# Designing a minibinder for a cupin mannose-6-phosphate isomerase

The target is a protein of the cupin superfamily, annotated as a mannose-6-phosphate isomerase.

Target sequence: MNSKINIPIALNDIQNHFYPRIIGEVNDVYVKIVKILGEKVPWHHHENEDELFYVVEGALLFEIQGKDSFTMEAGDIFIVKKGINHRVSSIEECKILLIENKTTAHTGDVKSKITKSINDQLQS

The binder, a helical protein of 94 residues, sits across a site made of loops, strand edges and a helical stretch near the target's C-terminus.

Starting binder: GEISQFEAFASFMSQQELREEAEEHVDLFEERFAGVSDDDLRAEVRRFLHDALRELFREEGASPSALERFVENLAEELVELLLERRAEREAAAQ

Folding the sequences together gives this model.
Amino acid sequence: MNSKINIPIALNDIQNHFYPRIIGEVNDVYVKIVKILGEKVPWHHHENEDELFYVVEGALLFEIQGKDSFTMEAGDIFIVKKGINHRVSSIEECKILLIENKTTAHTGDVKSKITKSINDQLQS
Amino acid sequence: GEISQFEAFASFMSQQELREEAEEHVDLFEERFAGVSDDDLRAEVRRFLHDALRELFREEGASPSALERFVENLAEELVELLLERRAEREAAAQ
């Protein structure tokens, strides 16, 4: 894909919350967008990639394990380093741009298990 | 507590990644669900995917809500592909 993208417009085209959409790639890095509403993102970490959050609209409560929480507002960025346990939530709809590395070998293992389970059911 | 790495990866898979997964299966789904009406397709595909994945998600320690969200998203991508193929086949038959 090689045309300009207006990020607010692309975000408004998303129907589901918590369902990231890739809008671009820069070398080995994905540019993703996602909408967040409520407390549906549990505590987690990314084993192999740093993740940049950029708030396009709204406010995002950010929690880092062992640290005081903080709120990100429109225009703010925060980079979660790999291995850091974190959780995000929002009271109102929050529109976010994410920048992170593409799929690792570990992510490929998860995908392979899912594909196999579906294939096994199809052949049963 | 912190969710498993399996649950995290499955929960945060992008639309494009789920579309790719759907494309891996769409030929066999088209065949398997050929007798299912457009109106019933989403429910039948969701039920099939839930059955196909519940043991894996349970074994990996993923929550029931993570399974439900994953199935909902993947079913959406699969149903869109199936309906597109049905429309193309109907147009080609006219």

Every structure and binding effect here is computed, and none is measured. Mutations are always in the binder, and each design is compared with the baseline, the best design up to that point.

1. Does Glu60 to Asp reduce binding to the target? Result: Yes, it is predicted to reduce it sharply. Glu60, in helix 3, forms a salt bridge with the target's Lys113, while Asp60 makes no lasting contact. Aspartate keeps the charge but is one carbon shorter, so reach probably matters here.

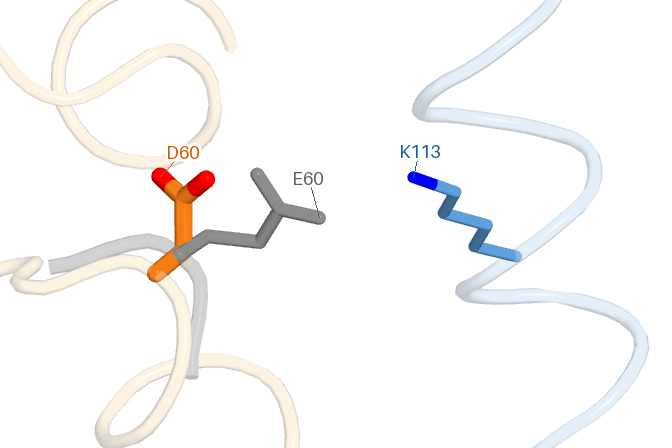
Glu60 to Asp near the target's Lys113, with the old side chain in gray, the new one in orange and target residues in blue. Dashes in these pictures mark polar contacts in a single prediction; the discussion ignores those that don't recur across predictions.

2. Which way do Met13 to Thr and Asp51 to Ser together shift affinity? Result: Downward; predicted affinity drops a long way. Met13, in the loop after helix 1, rests against the target's Lys111, a contact the shorter threonine loses. Ser51 gains a hydrogen bond to the target's Gln121, but the pair still loses out, and neither mutation is tested alone.

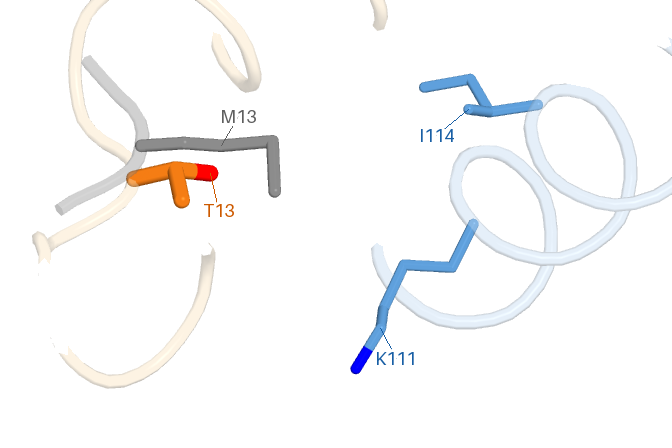
Met13 to Thr, with the target's Lys111 and Ile114.

3. A basic question: what does Glu17 to Ala do to affinity? Result: It reduces predicted affinity greatly. Glu17, in helix 2, lies along the target's Lys111 and forms a salt bridge with it. Alanine only grazes that lysine, and its lack of both length and charge probably accounts for the drop.

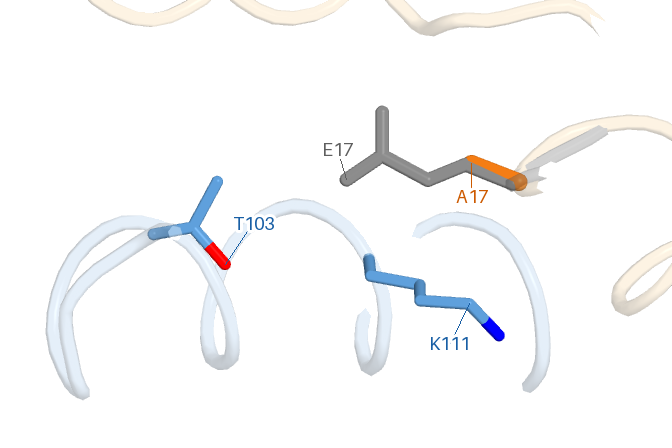
Glu17 to Ala, with the target's Thr103 and Lys111.

4. What is the effect of Gln15 to Arg on binding? Result: Negative, the prediction says. Gln15, at the start of helix 2, hydrogen-bonds to the target's Arg21. Arginine keeps the backbone bond to the target's Pro20 but replaces the bond to Arg21 with two positive charges close together, which likely repel.

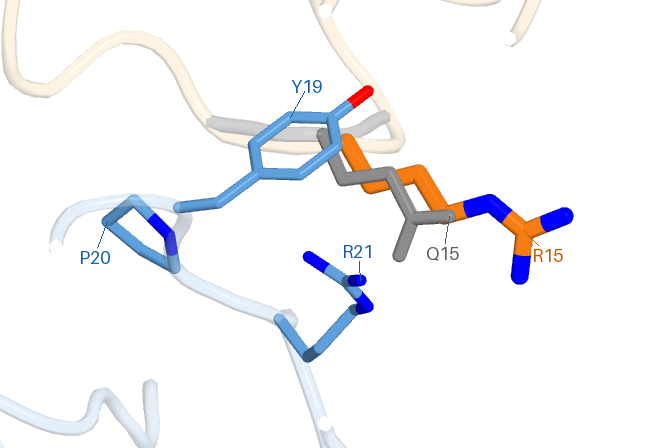
Gln15 to Arg, with the target's Tyr19, Pro20 and Arg21.

5. If the binder carried Leu53 to Asn, would binding get stronger? Result: No, predicted binding stays about the same. Leu53, in helix 3, sits against the target's Ile114 and Ile118, which asparagine merely brushes. Losing hydrophobic contact would usually cost something, and the contacts do not explain this tolerance. The baseline keeps leucine.

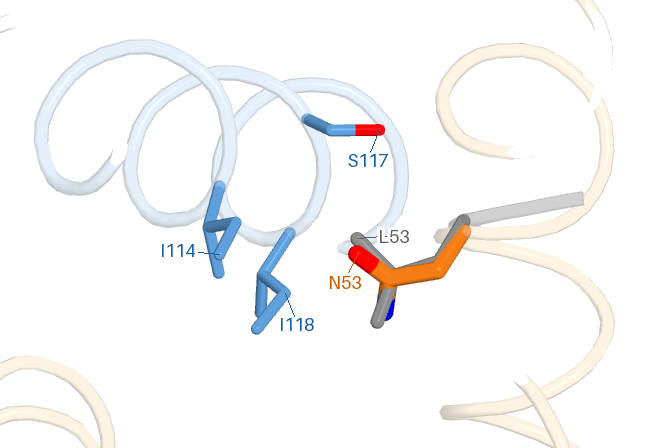
Leu53 to Asn, with the target's Ile114, Ser117 and Ile118.

6. With Gln5 to Glu and Glu17 to Gly, how would the binder fare? Result: Likely far worse than the baseline. Position 5, in helix 1, moves its hydrogen bonding from the target's His45 to His46. Gly17 loses hold of the target's Lys111, and glycine also tends to loosen helices. Design 3 suggests that position 17 could explain much of the loss, leaving the effect of Glu5 unknown.

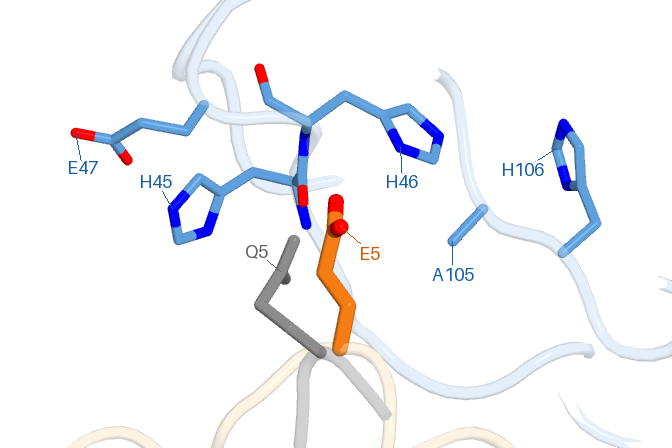
Gln5 to Glu, with the target's His45, His46 and His106.

7. Does Asn73 to Val reduce binding? Result: No, it increases predicted binding, and this design becomes the baseline. Asn73, in helix 4, touches the target's Tyr19, while valine nestles against both Tyr19 and Asn16. A small nonpolar group plausibly suits the aromatic ring better than an amide does. The binder's N-terminus also shifts, with Glu2 making a backbone hydrogen bond to the target's Trp43.

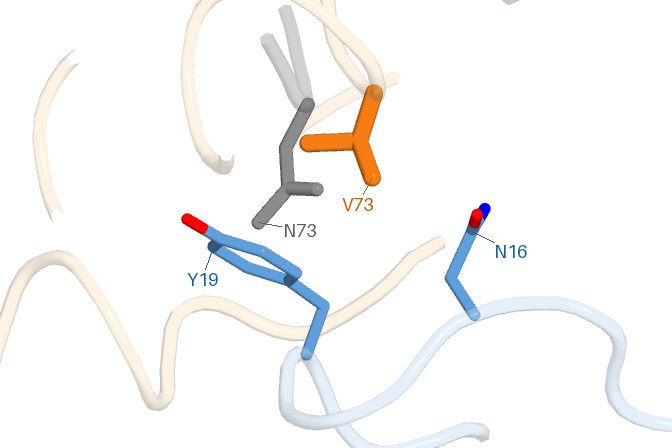
Asn73 to Val, with the target's Asn16 and Tyr19.

8. Which way does Phe12 to Lys move affinity? Result: Downward, and the predicted fall is steep. In the baseline, Phe12 of helix 1 fills a hydrophobic pocket lined by the target's Phe18, Pro20, Val34, Val41 and Leu98. Lysine gives up those contacts and only skims the target's His46 and Asn101, probably because a charge is costly to bury in such a greasy place.

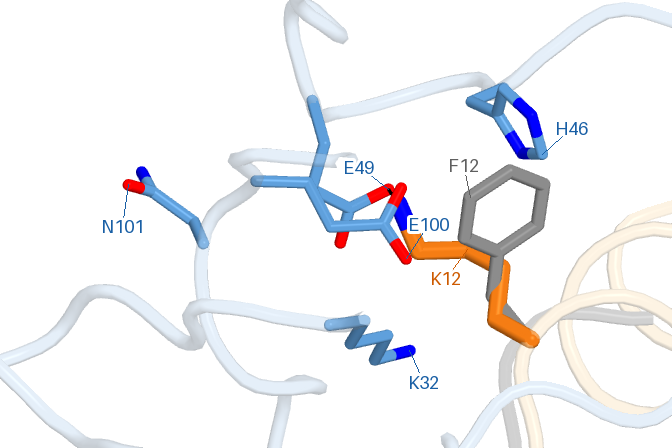
Phe12 to Lys, with the old binder laid onto the new pose and target residues including His46 and Asn101.

9. What do Met13 to Gln and Leu56 to Val do to affinity? Result: They reduce predicted affinity heavily. In this baseline Met13 touches the target only lightly, while Leu56, in helix 3, leans on the target's Lys113 and Ile114. Valine is shorter and less suited to a helix, which may matter. However, the variant cannot be placed reliably on the target, so the contacts cannot tell us which mutation is responsible.

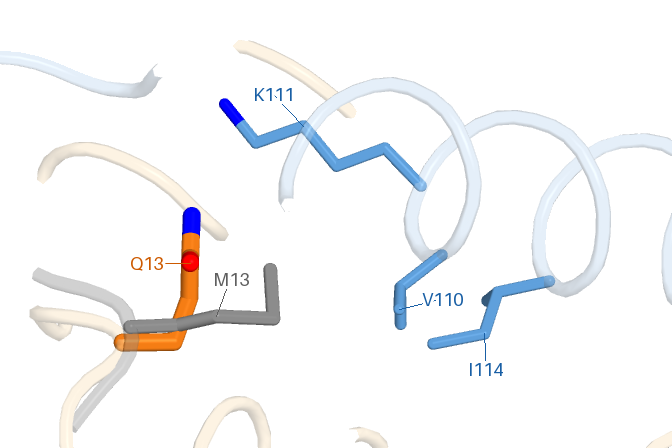
Met13 to Gln, with the target's Val110, Lys111 and Ile114.

10. What is the effect of Glu17 to Gln plus His25 to Ile, in brief? Result: Strongly negative, as modelled. His25, in helix 2, contacts the target's Thr115 and Ile118 and hydrogen-bonds to Asn119; isoleucine keeps only Ile118. Glu17 has just faint contact with the target's Lys111 in this baseline, and the neutral glutamine loses even that. Either mutation could contribute.

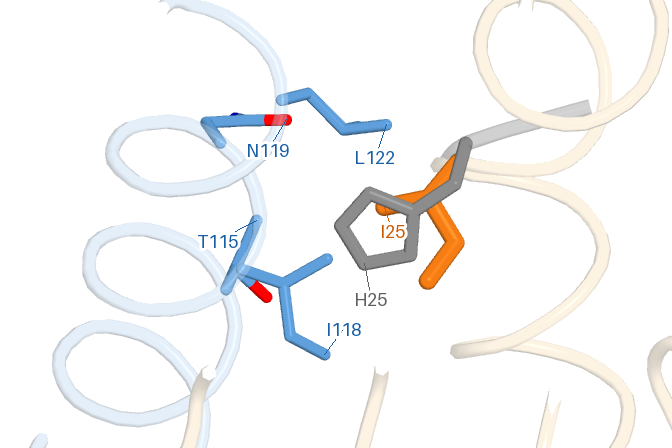
His25 to Ile, with the target's Thr115, Ile118, Asn119 and Leu122.

11. If the binder carried Ala8 to Tyr, would it bind more strongly? Result: No, it is expected to bind much more weakly. Ala8, in helix 1, tucks against the target's His44. Tyrosine adds contacts with the target's Val41 and Pro42 and a hydrogen bond to His44, yet the binder's N-terminus rearranges and loses its backbone-to-backbone bond with the target's Trp43. The ring may be too bulky, though the contacts alone do not explain so large a drop.

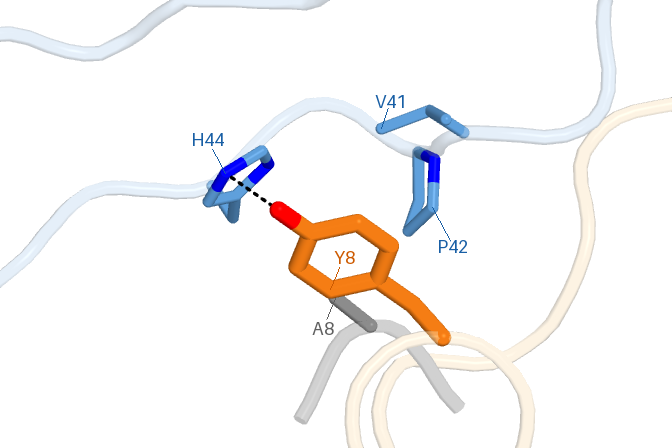
Ala8 to Tyr, with the target's Val41, Pro42 and His44.

12. How would a binder with Phe48 to Lys and Leu56 to Pro compare? Result: Likely much worse than the baseline. Both positions are in helix 3, where Phe48 meets the target's Gln121 and Leu122, and Leu56 meets Lys113 and Ile114. No trustworthy arrangement of the complex emerges. Proline may break the helix, and lysine replaces a hydrophobic face with a charge, but their effects cannot be separated.

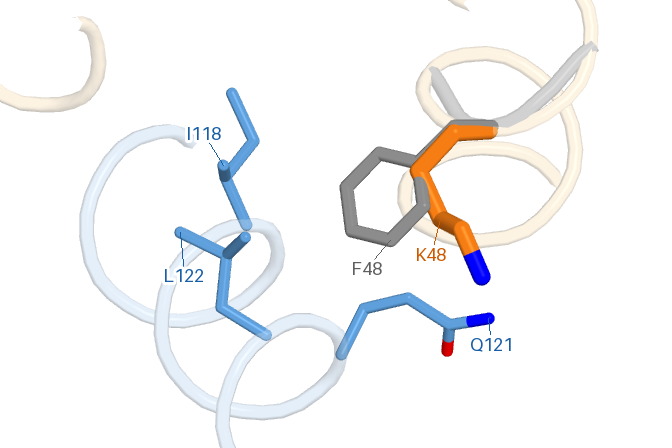
Phe48 to Lys, with the variant laid onto the earlier design's pose beside the target's Ile118, Gln121 and Leu122.

13. Do His25 to Tyr and Arg69 to Glu reduce binding? Result: Yes, they reduce predicted binding. Like isoleucine, Tyr25 keeps the target's Ile118 but loses Thr115 and the bond to Asn119. In helix 4, Arg69 lies against the target's Phe18 and Tyr19 and forms a salt bridge with Glu39; Glu69 trades all of this for a salt bridge with Lys40. The new charge pair apparently falls short of covering the combined losses.

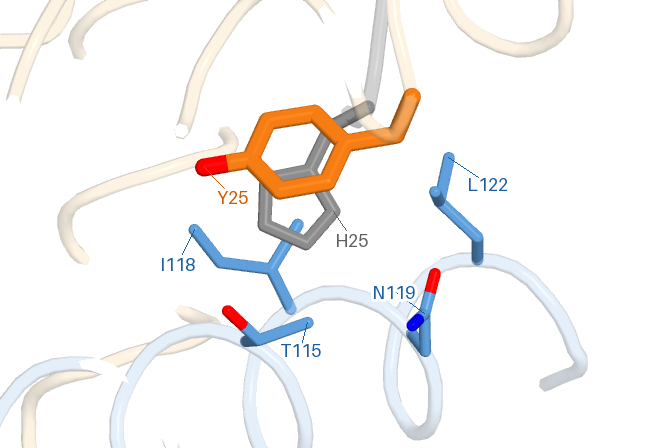
His25 to Tyr, with the target's Thr115, Ile118, Asn119 and Leu122.

14. In which direction do Ser4 to Ala and Ser11 to Thr shift affinity? Result: Upward; affinity likely rises, and both mutations join the baseline. Ala4, just before helix 1, stays against the target's Pro42 and takes over the backbone bond to Trp43 from the binder's Glu2. Thr11, in helix 1, keeps serine's contact with the target's Phe18 and its backbone bond to Tyr19. Both are modest steps toward nonpolar side chains, which may improve the fit, but neither can be credited alone.

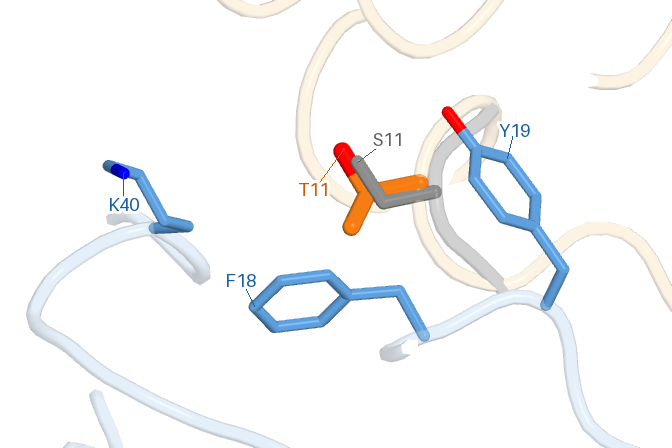
Ser11 to Thr, with the target's Phe18, Tyr19 and Lys40.

15. What do Gly1 to Asp and Thr11 to Arg do to affinity? Result: They lower it substantially in the prediction. Gly1 hardly reaches the target's Trp43, whereas Thr11 sits close against the target's Phe18 and Tyr19. The variant's position on the target is too uncertain to read new contacts. A long, charged arginine at position 11 is the more natural suspect, though Asp1 is not cleared.

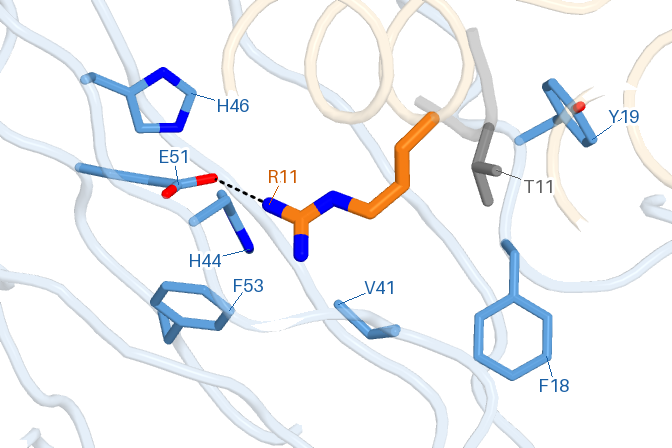
Thr11 to Arg, with target residues including Phe18, Tyr19, Val41 and His44.

16. In a word or two, what is the effect of Thr11 to Glu with Arg69 to Val? Result: Very negative, by prediction. Thr11 and Arg69 both contact the target's Phe18 and Tyr19, and the variant finds no convincing way to dock. Valine removes a positive charge near the target's Lys40, but is much shorter than arginine. Taken with design 15, this hints that position 11 dislikes large side chains of either charge, although each test includes a second mutation.

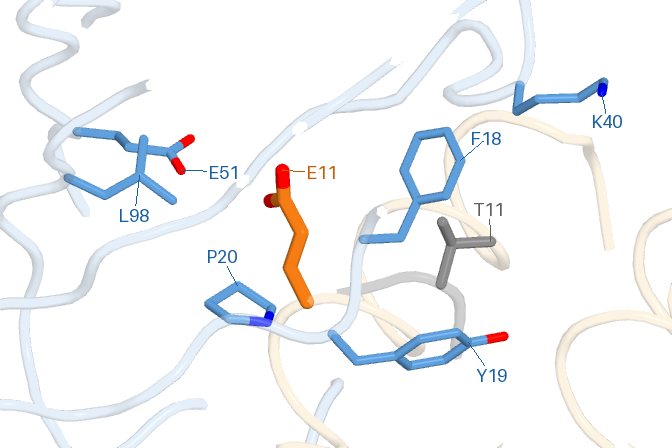
Thr11 to Glu, with the variant laid onto the earlier design's pose beside the target's Phe18, Tyr19, Pro20 and Lys40.

The best overall is design 14, which carries Ser4 to Ala, Ser11 to Thr and Asn73 to Val. It is predicted to bind better than the starting binder, with a confidently modelled interface.

Final binder: GEIAQFEAFATFMSQQELREEAEEHVDLFEERFAGVSDDDLRAEVRRFLHDALRELFREEGASPSALERFVEVLAEELVELLLERRAEREAAAQ

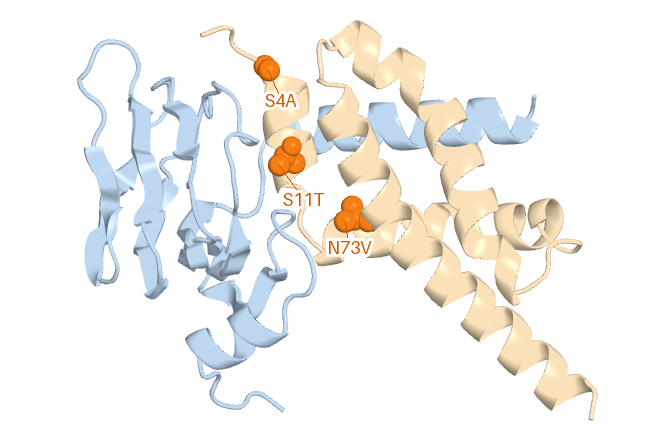
The final complex, with the target in pale blue, the binder in pale orange and the side chains that differ from the start as orange spheres.

So what does this target want? The predictions favor a hydrophobic ring at binder position 12, in the pocket around the target's Pro20, Val41 and Leu98. Nearby they favor compact side chains: Ala8, the pair Ala4 and Thr11, and Val73 against the target's Tyr19.

Among polar positions, they favor full-length glutamates at 60 and 17, facing the target's Lys113 and Lys111, and a neutral hydrogen-bonding Gln15 beside the target's Arg21. The binder's Met13, His25, Phe48, Leu56 and Arg69 also look worth keeping, though they are only ever changed in pairs of mutations. Position 53 tolerates asparagine.

The predictions argue against shortening those glutamates, putting a positive charge at 12 or 15, and adding a bulky ring at 8. Less certainly, they also disfavor large charged residues at 11 and proline within helix 3.